# Side-chain changes in a minibinder against FliS

A phenylalanine, flanked by methionine and leucine side chains, marks a hydrophobic patch on the helices of the target, the flagellar export chaperone FliS from Kiloniella. A two-helix minibinder of 65 residues was modelled against this surface. All structures and binding outcomes described here were predicted computationally, and none was measured.

Target sequence: MYSNPYGANAYSQASKNVGPLKAIVMLYEGAIRLISEAKRAHDAQDYEARFIAIDKASKIILGLQGQLDFENGGDVSPMLHEFYDSLFMRMMQANSRNPEPIFEDVLISLKNMKETWAAVAEQVGEGSQPARGIGGKPNDVSPSNDKNSPPSSASLNV

Starting binder: SEEEIERLRFEIRVLKLMIAIVEHIIEEMEENGDGTPEEIERLKSEARELIRQLERVIEKLEEAQ

That phenylalanine, target F83, met V14 and L17 of the binder's first helix, which ran on toward a target loop around R132. The binder's second helix rested against target A119, V120 and Q123. Each candidate was made from the best design so far, the incumbent, and compared with it.

(1) With E28L, the binder was expected to bind less tightly, and the starting design remained the incumbent. E28, on the first helix, had lain against target R132 and hydrogen-bonded to its backbone. The candidate could not be placed reliably on the target, so its contacts were unknown. Leucine has neither a charge nor a side-chain hydrogen-bonding group, which may have made it a poorer neighbour for this loop.

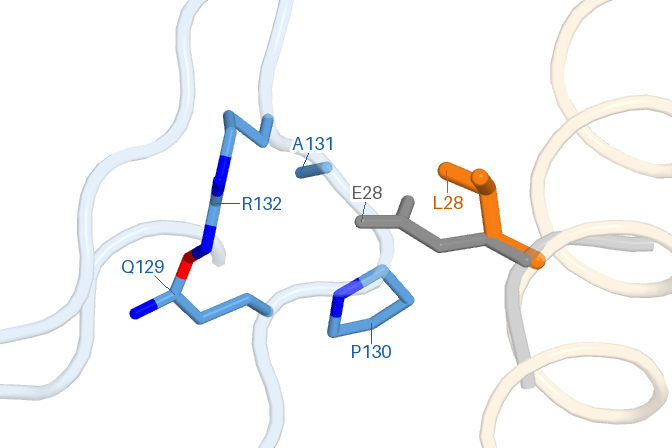
E28L, with the old side chain in gray, the new one in orange, and target Q129, P130, A131 and R132 in blue. In every panel, a dashed line is a polar contact in that particular model; the text counts only contacts that most of the models share.

(2) Following D34Y, the target was predicted to be bound far worse than by the incumbent, and the change was dropped. D34, in the loop joining the binder's helices, had rested on target S128. No dependable model of the complex emerged with tyrosine. A bulky, neutral ring was perhaps a poor substitute for a small acid in this turn.

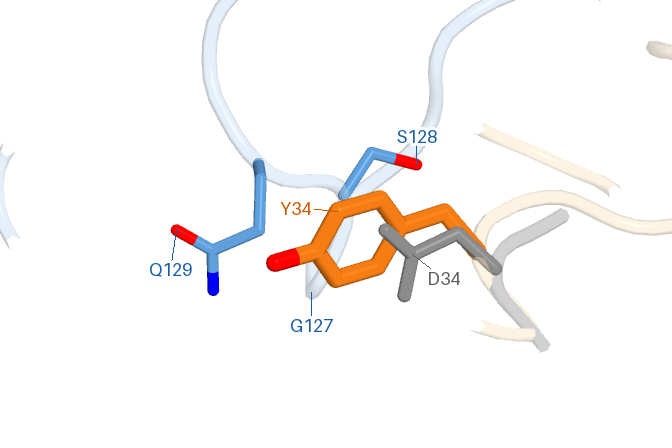
D34Y laid onto the earlier design's pose, beside target G127, S128 and Q129.

(3) Carrying D34E, the binder was predicted to bind better, and this candidate became the incumbent. Where aspartate had simply touched target S128, glutamate formed a hydrogen bond to it. The extra methylene probably gave the same charged group a more useful reach. Elsewhere, binder R13 came close to target R90, a pairing of like charges that did not cancel the gain.

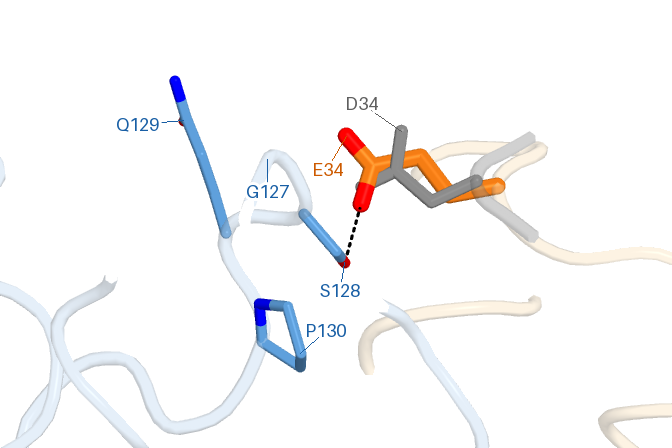
D34E with target G127, S128, Q129 and P130.

(4) The L17M/E28Y variant was computed to be a far weaker binder than the incumbent, and neither change was kept. On the first helix, L17 had nestled among target M79, L80, F83 and M113. E28 by now touched target P130, hydrogen-bonded to the backbone of A131 and R132, and formed a salt bridge with R132. Tyrosine cannot make that bridge, and methionine is more flexible than leucine, but with simultaneous changes and no trustworthy placement, the loss could not be assigned to either.

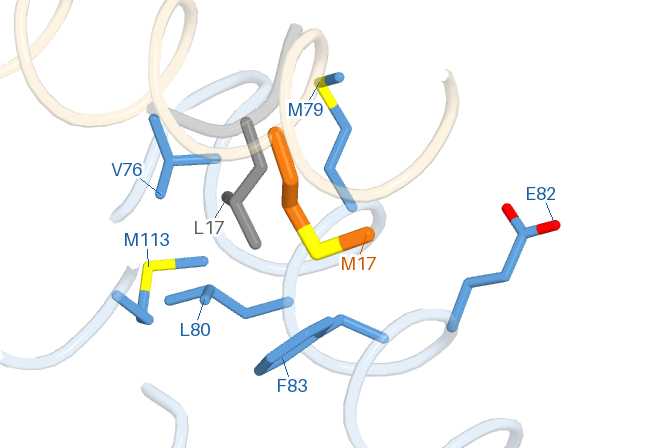
L17M among target V76, M79, L80, E82, F83 and M113.

(5) K16R appeared detrimental to predicted binding and was set aside. Lysine at this first-helix position had only grazed target M79, and arginine did the same, so the local contacts offered no explanation. Farther off, binder E28 lost its hydrogen bond to the backbone of target A131, which may have outweighed the separation of binder R13 from target R90.

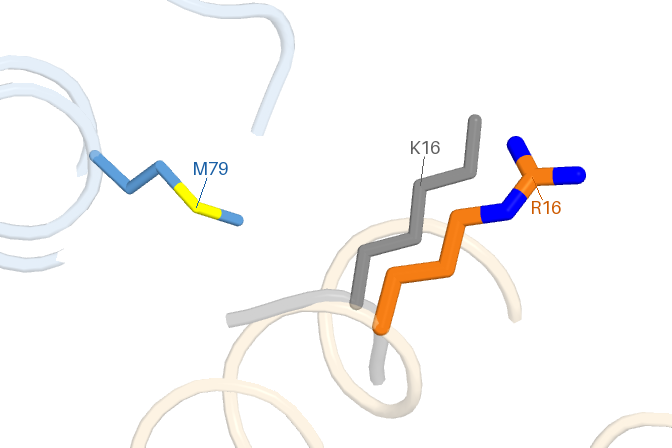
K16R beside target M79.

(6) What R42S did to modelled binding was weaken it, so arginine stayed. From the second helix, R42 had both hydrogen-bonded to target Q123 and lain against it, whereas serine kept only the hydrogen bond. Binder I25 also lost its contact with target A131, and binder E28 its hydrogen bond to that residue. Arginine's long chain probably supplied packing that serine was too short to provide.

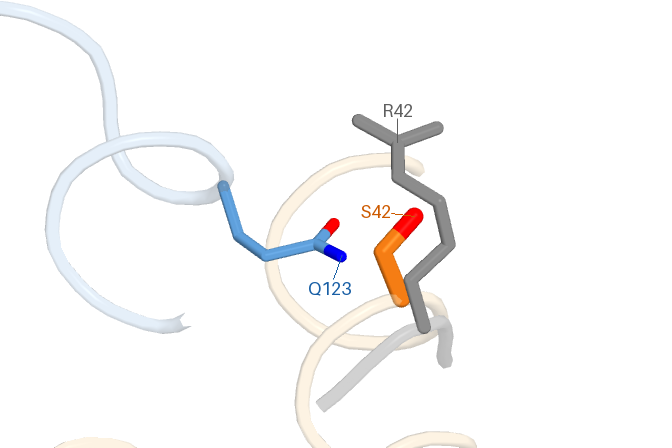
R42S beside target Q123.

(7) With I21W, the binder was expected to bind far less tightly, and the incumbent stood. I21, on the first helix, had fitted against target M113 and W117, while the tryptophan candidate found no convincing position on the target. Both side chains are hydrophobic, so size and shape were the likely problem: an indole ring needs much more room than isoleucine.

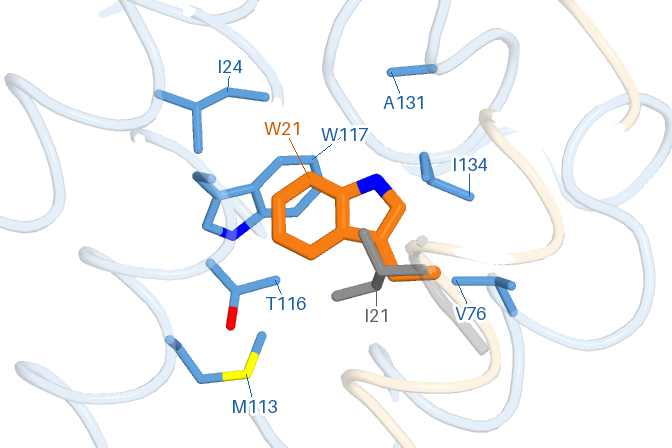
I21W laid onto the earlier design's pose, with target residues including V76, M113, T116 and W117.

(8) Following L17A, the target was predicted to be bound far worse, and leucine was retained. The calculation left the candidate's placement uncertain. Alanine's lone methyl group presumably could not fill the space that leucine had occupied among target M79, L80, F83 and M113, leaving less hydrophobic surface buried.

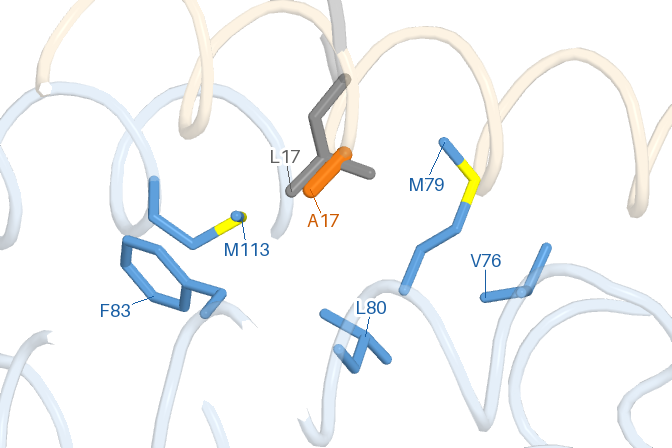
L17A among target V76, M79, L80, F83 and M113.

(9) Carrying I25L, the binder was computed to bind far worse than the incumbent, and the change was discarded. I25, on the first helix, had touched target V120, P130 and A131. Leucine kept V120 and A131 but lost P130, and binder E28 lost its hydrogen bond to the A131 backbone. Because these side chains are isomers, the result suggested that branching close to the backbone, as in isoleucine, suited this spot.

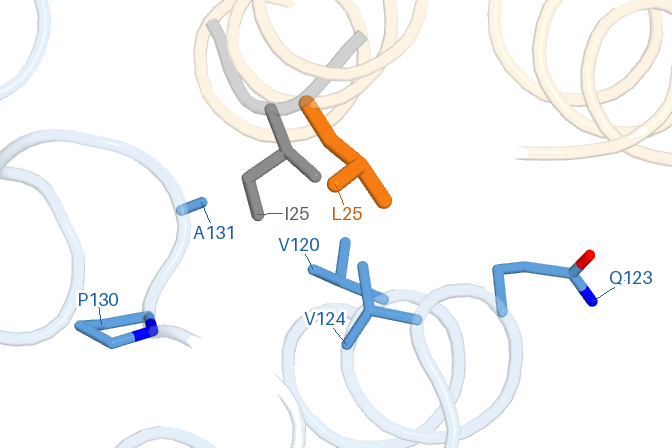
I25L with target V120, Q123, V124, P130 and A131.

(10) The H24S variant was a far weaker binder in the prediction and was not kept. H24, on the first helix, had sat against target G73, V76 and I134 while hydrogen-bonding to the backbone of target R132. Serine yielded no reliable bound arrangement. Although it can form hydrogen bonds, it was probably too small to span the two target loops as the histidine ring had.

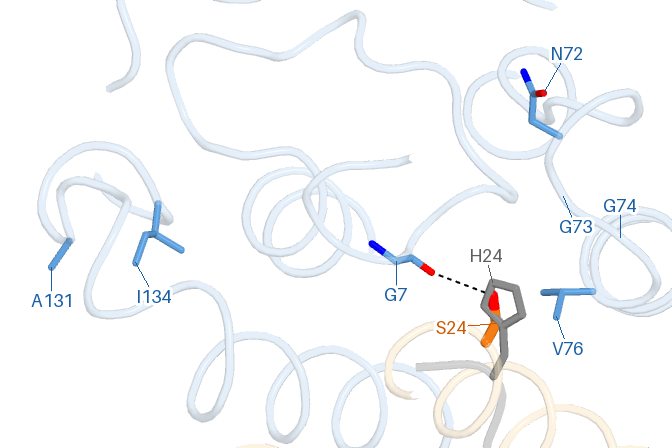
H24S with target residues including G73, V76, A131 and I134.

(11) L17Q appeared highly detrimental to computed binding, leaving the incumbent in place. Again the complex could not be modelled with confidence. Glutamine is close to leucine in size, but its amide would probably have had to shed water among target M79, L80, F83 and M113, whose side chains offer little hydrogen bonding in return.

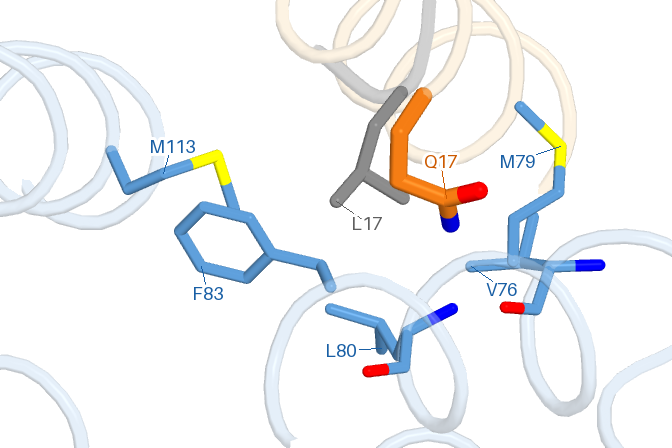
L17Q laid onto the earlier design's pose, among target V76, M79, L80, F83 and M113.

(12) What E39Q did to predicted binding was strengthen it greatly, making this candidate the incumbent. E39, on the second helix, had leaned on target Q123, and glutamine kept that contact while adding a hydrogen bond to the Q123 backbone. An amide can donate a hydrogen bond to a backbone carbonyl and a carboxylate cannot, which plausibly explained the gain. Binder F10 also picked up target F83, although the hydrogen bonds from binder E28 to target A131 and from binder R42 to target Q123 were lost.

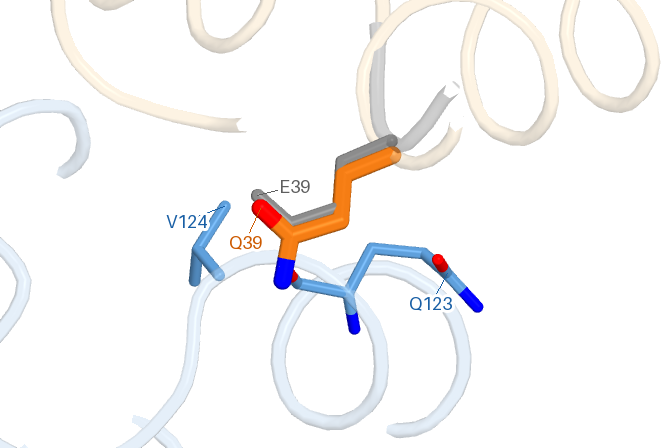
E39Q beside target Q123 and V124.

(13) With E28M, the binder was expected to bind far less tightly, so glutamate stayed. In the new incumbent E28 only brushed target P130, and methionine made no consistent contact with the target. So small a difference did not explain so large a loss. Every replacement tried here had removed a negative charge, however, and longer-range attraction to target R132 may have mattered.

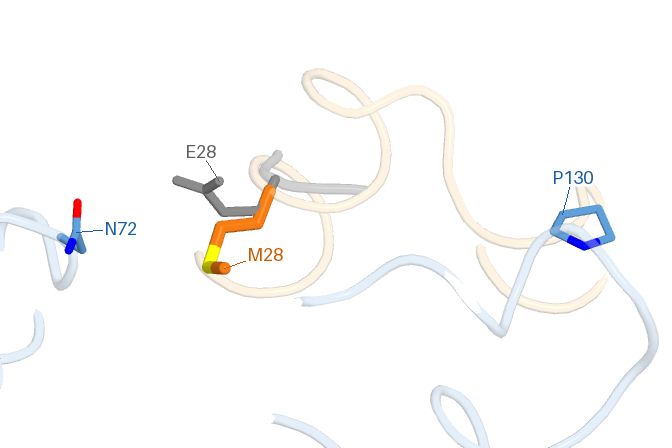
E28M with target N72 and P130.

(14) Following L17I, the target was predicted to be bound far worse than by the incumbent, and the change was rejected. Isoleucine still reached target M79, L80, F83 and M113, but binder F10 lost F83, and binder V14 lost both F83 and M113. Moving the branch point may have shifted the helix enough to loosen these neighbours. Together with the earlier changes here, this suggested a need for leucine's particular shape as well as its hydrophobicity.

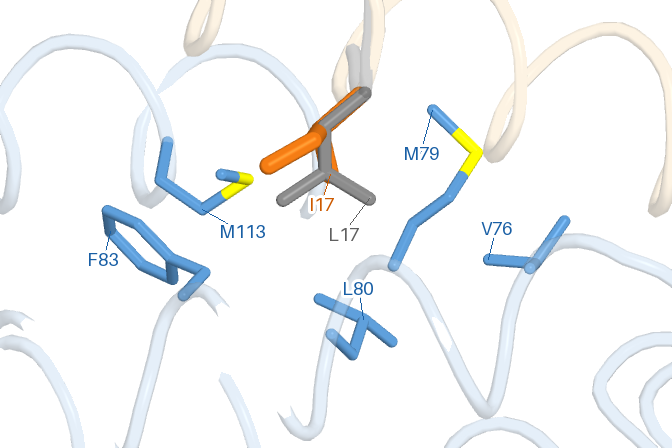
L17I among target V76, M79, L80, F83 and M113.

(15) Carrying E34H, the binder was modelled as binding far worse, and the incumbent was unchanged. E34 had by then only skimmed target S128 and Q129. Histidine kept a glancing contact with S128, while binder I25 lost target I134. These modest shifts explained little, though the similar result with tyrosine hinted that this loop position preferred an acid to a ring.

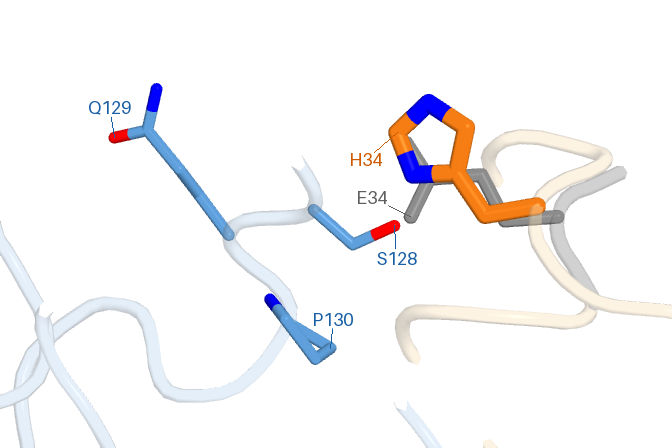
E34H beside target S128, Q129 and P130.

(16) The I25V/E49R variant was predicted to be a stronger binder than the incumbent and replaced it. Valine kept target V120 and A131, gave up P130 and I134, and preserved isoleucine's branching near the backbone. Position 49, on the second helix, had no lasting contact with the target as either glutamate or arginine, though reversing its charge could have acted at a distance. The contacts did not account for the gain, and neither change was tested alone, so neither could take the credit.

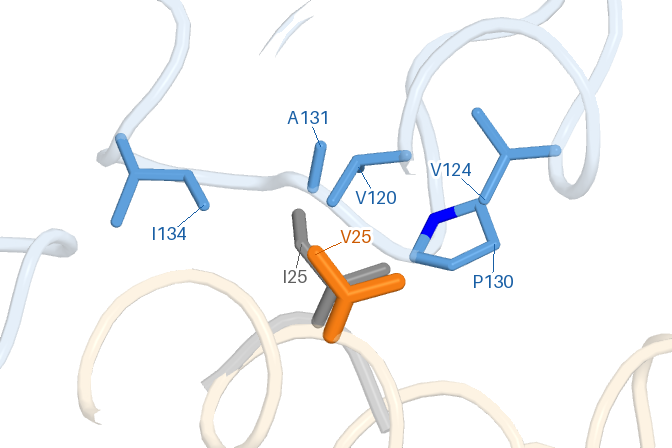
I25V with target V120, V124, P130, A131 and I134.

The last candidate was the best overall. It carried I25V/D34E/E39Q/E49R and was predicted to bind far better than the starting design, with a confidently modelled interface.

Final binder: SEEEIERLRFEIRVLKLMIAIVEHVIEEMEENGEGTPEQIERLKSEARRLIRQLERVIEKLEEAQ

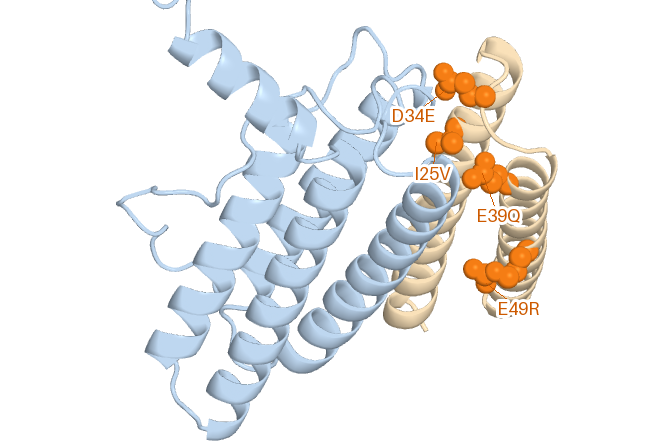
The whole final complex, with the target in pale blue, the binder in pale orange, and side chains that differ from the start as orange spheres.

Against this target, the predictions favored a closely fitted hydrophobic face on the binder's first helix. That meant leucine at 17 against target M79, L80, F83 and M113, isoleucine at 21 against target M113 and W117, and a side chain branched near the backbone, valine or isoleucine, at 25 against target V120 and A131. Binder F10, V14, M18, A20, M29 and L43 extended the interface but were never varied.

Around that core, the predictions favored histidine at binder position 24 to span the target's loops, glutamate at 28 and 34, and glutamine at 39 with arginine at 42 to engage target Q123. They disfavored a smaller, polar or differently branched side chain at 17, tryptophan at 21, leucine at 25, serine at 24 or 42, arginine at 16, and loss of the acid at 28 or 34.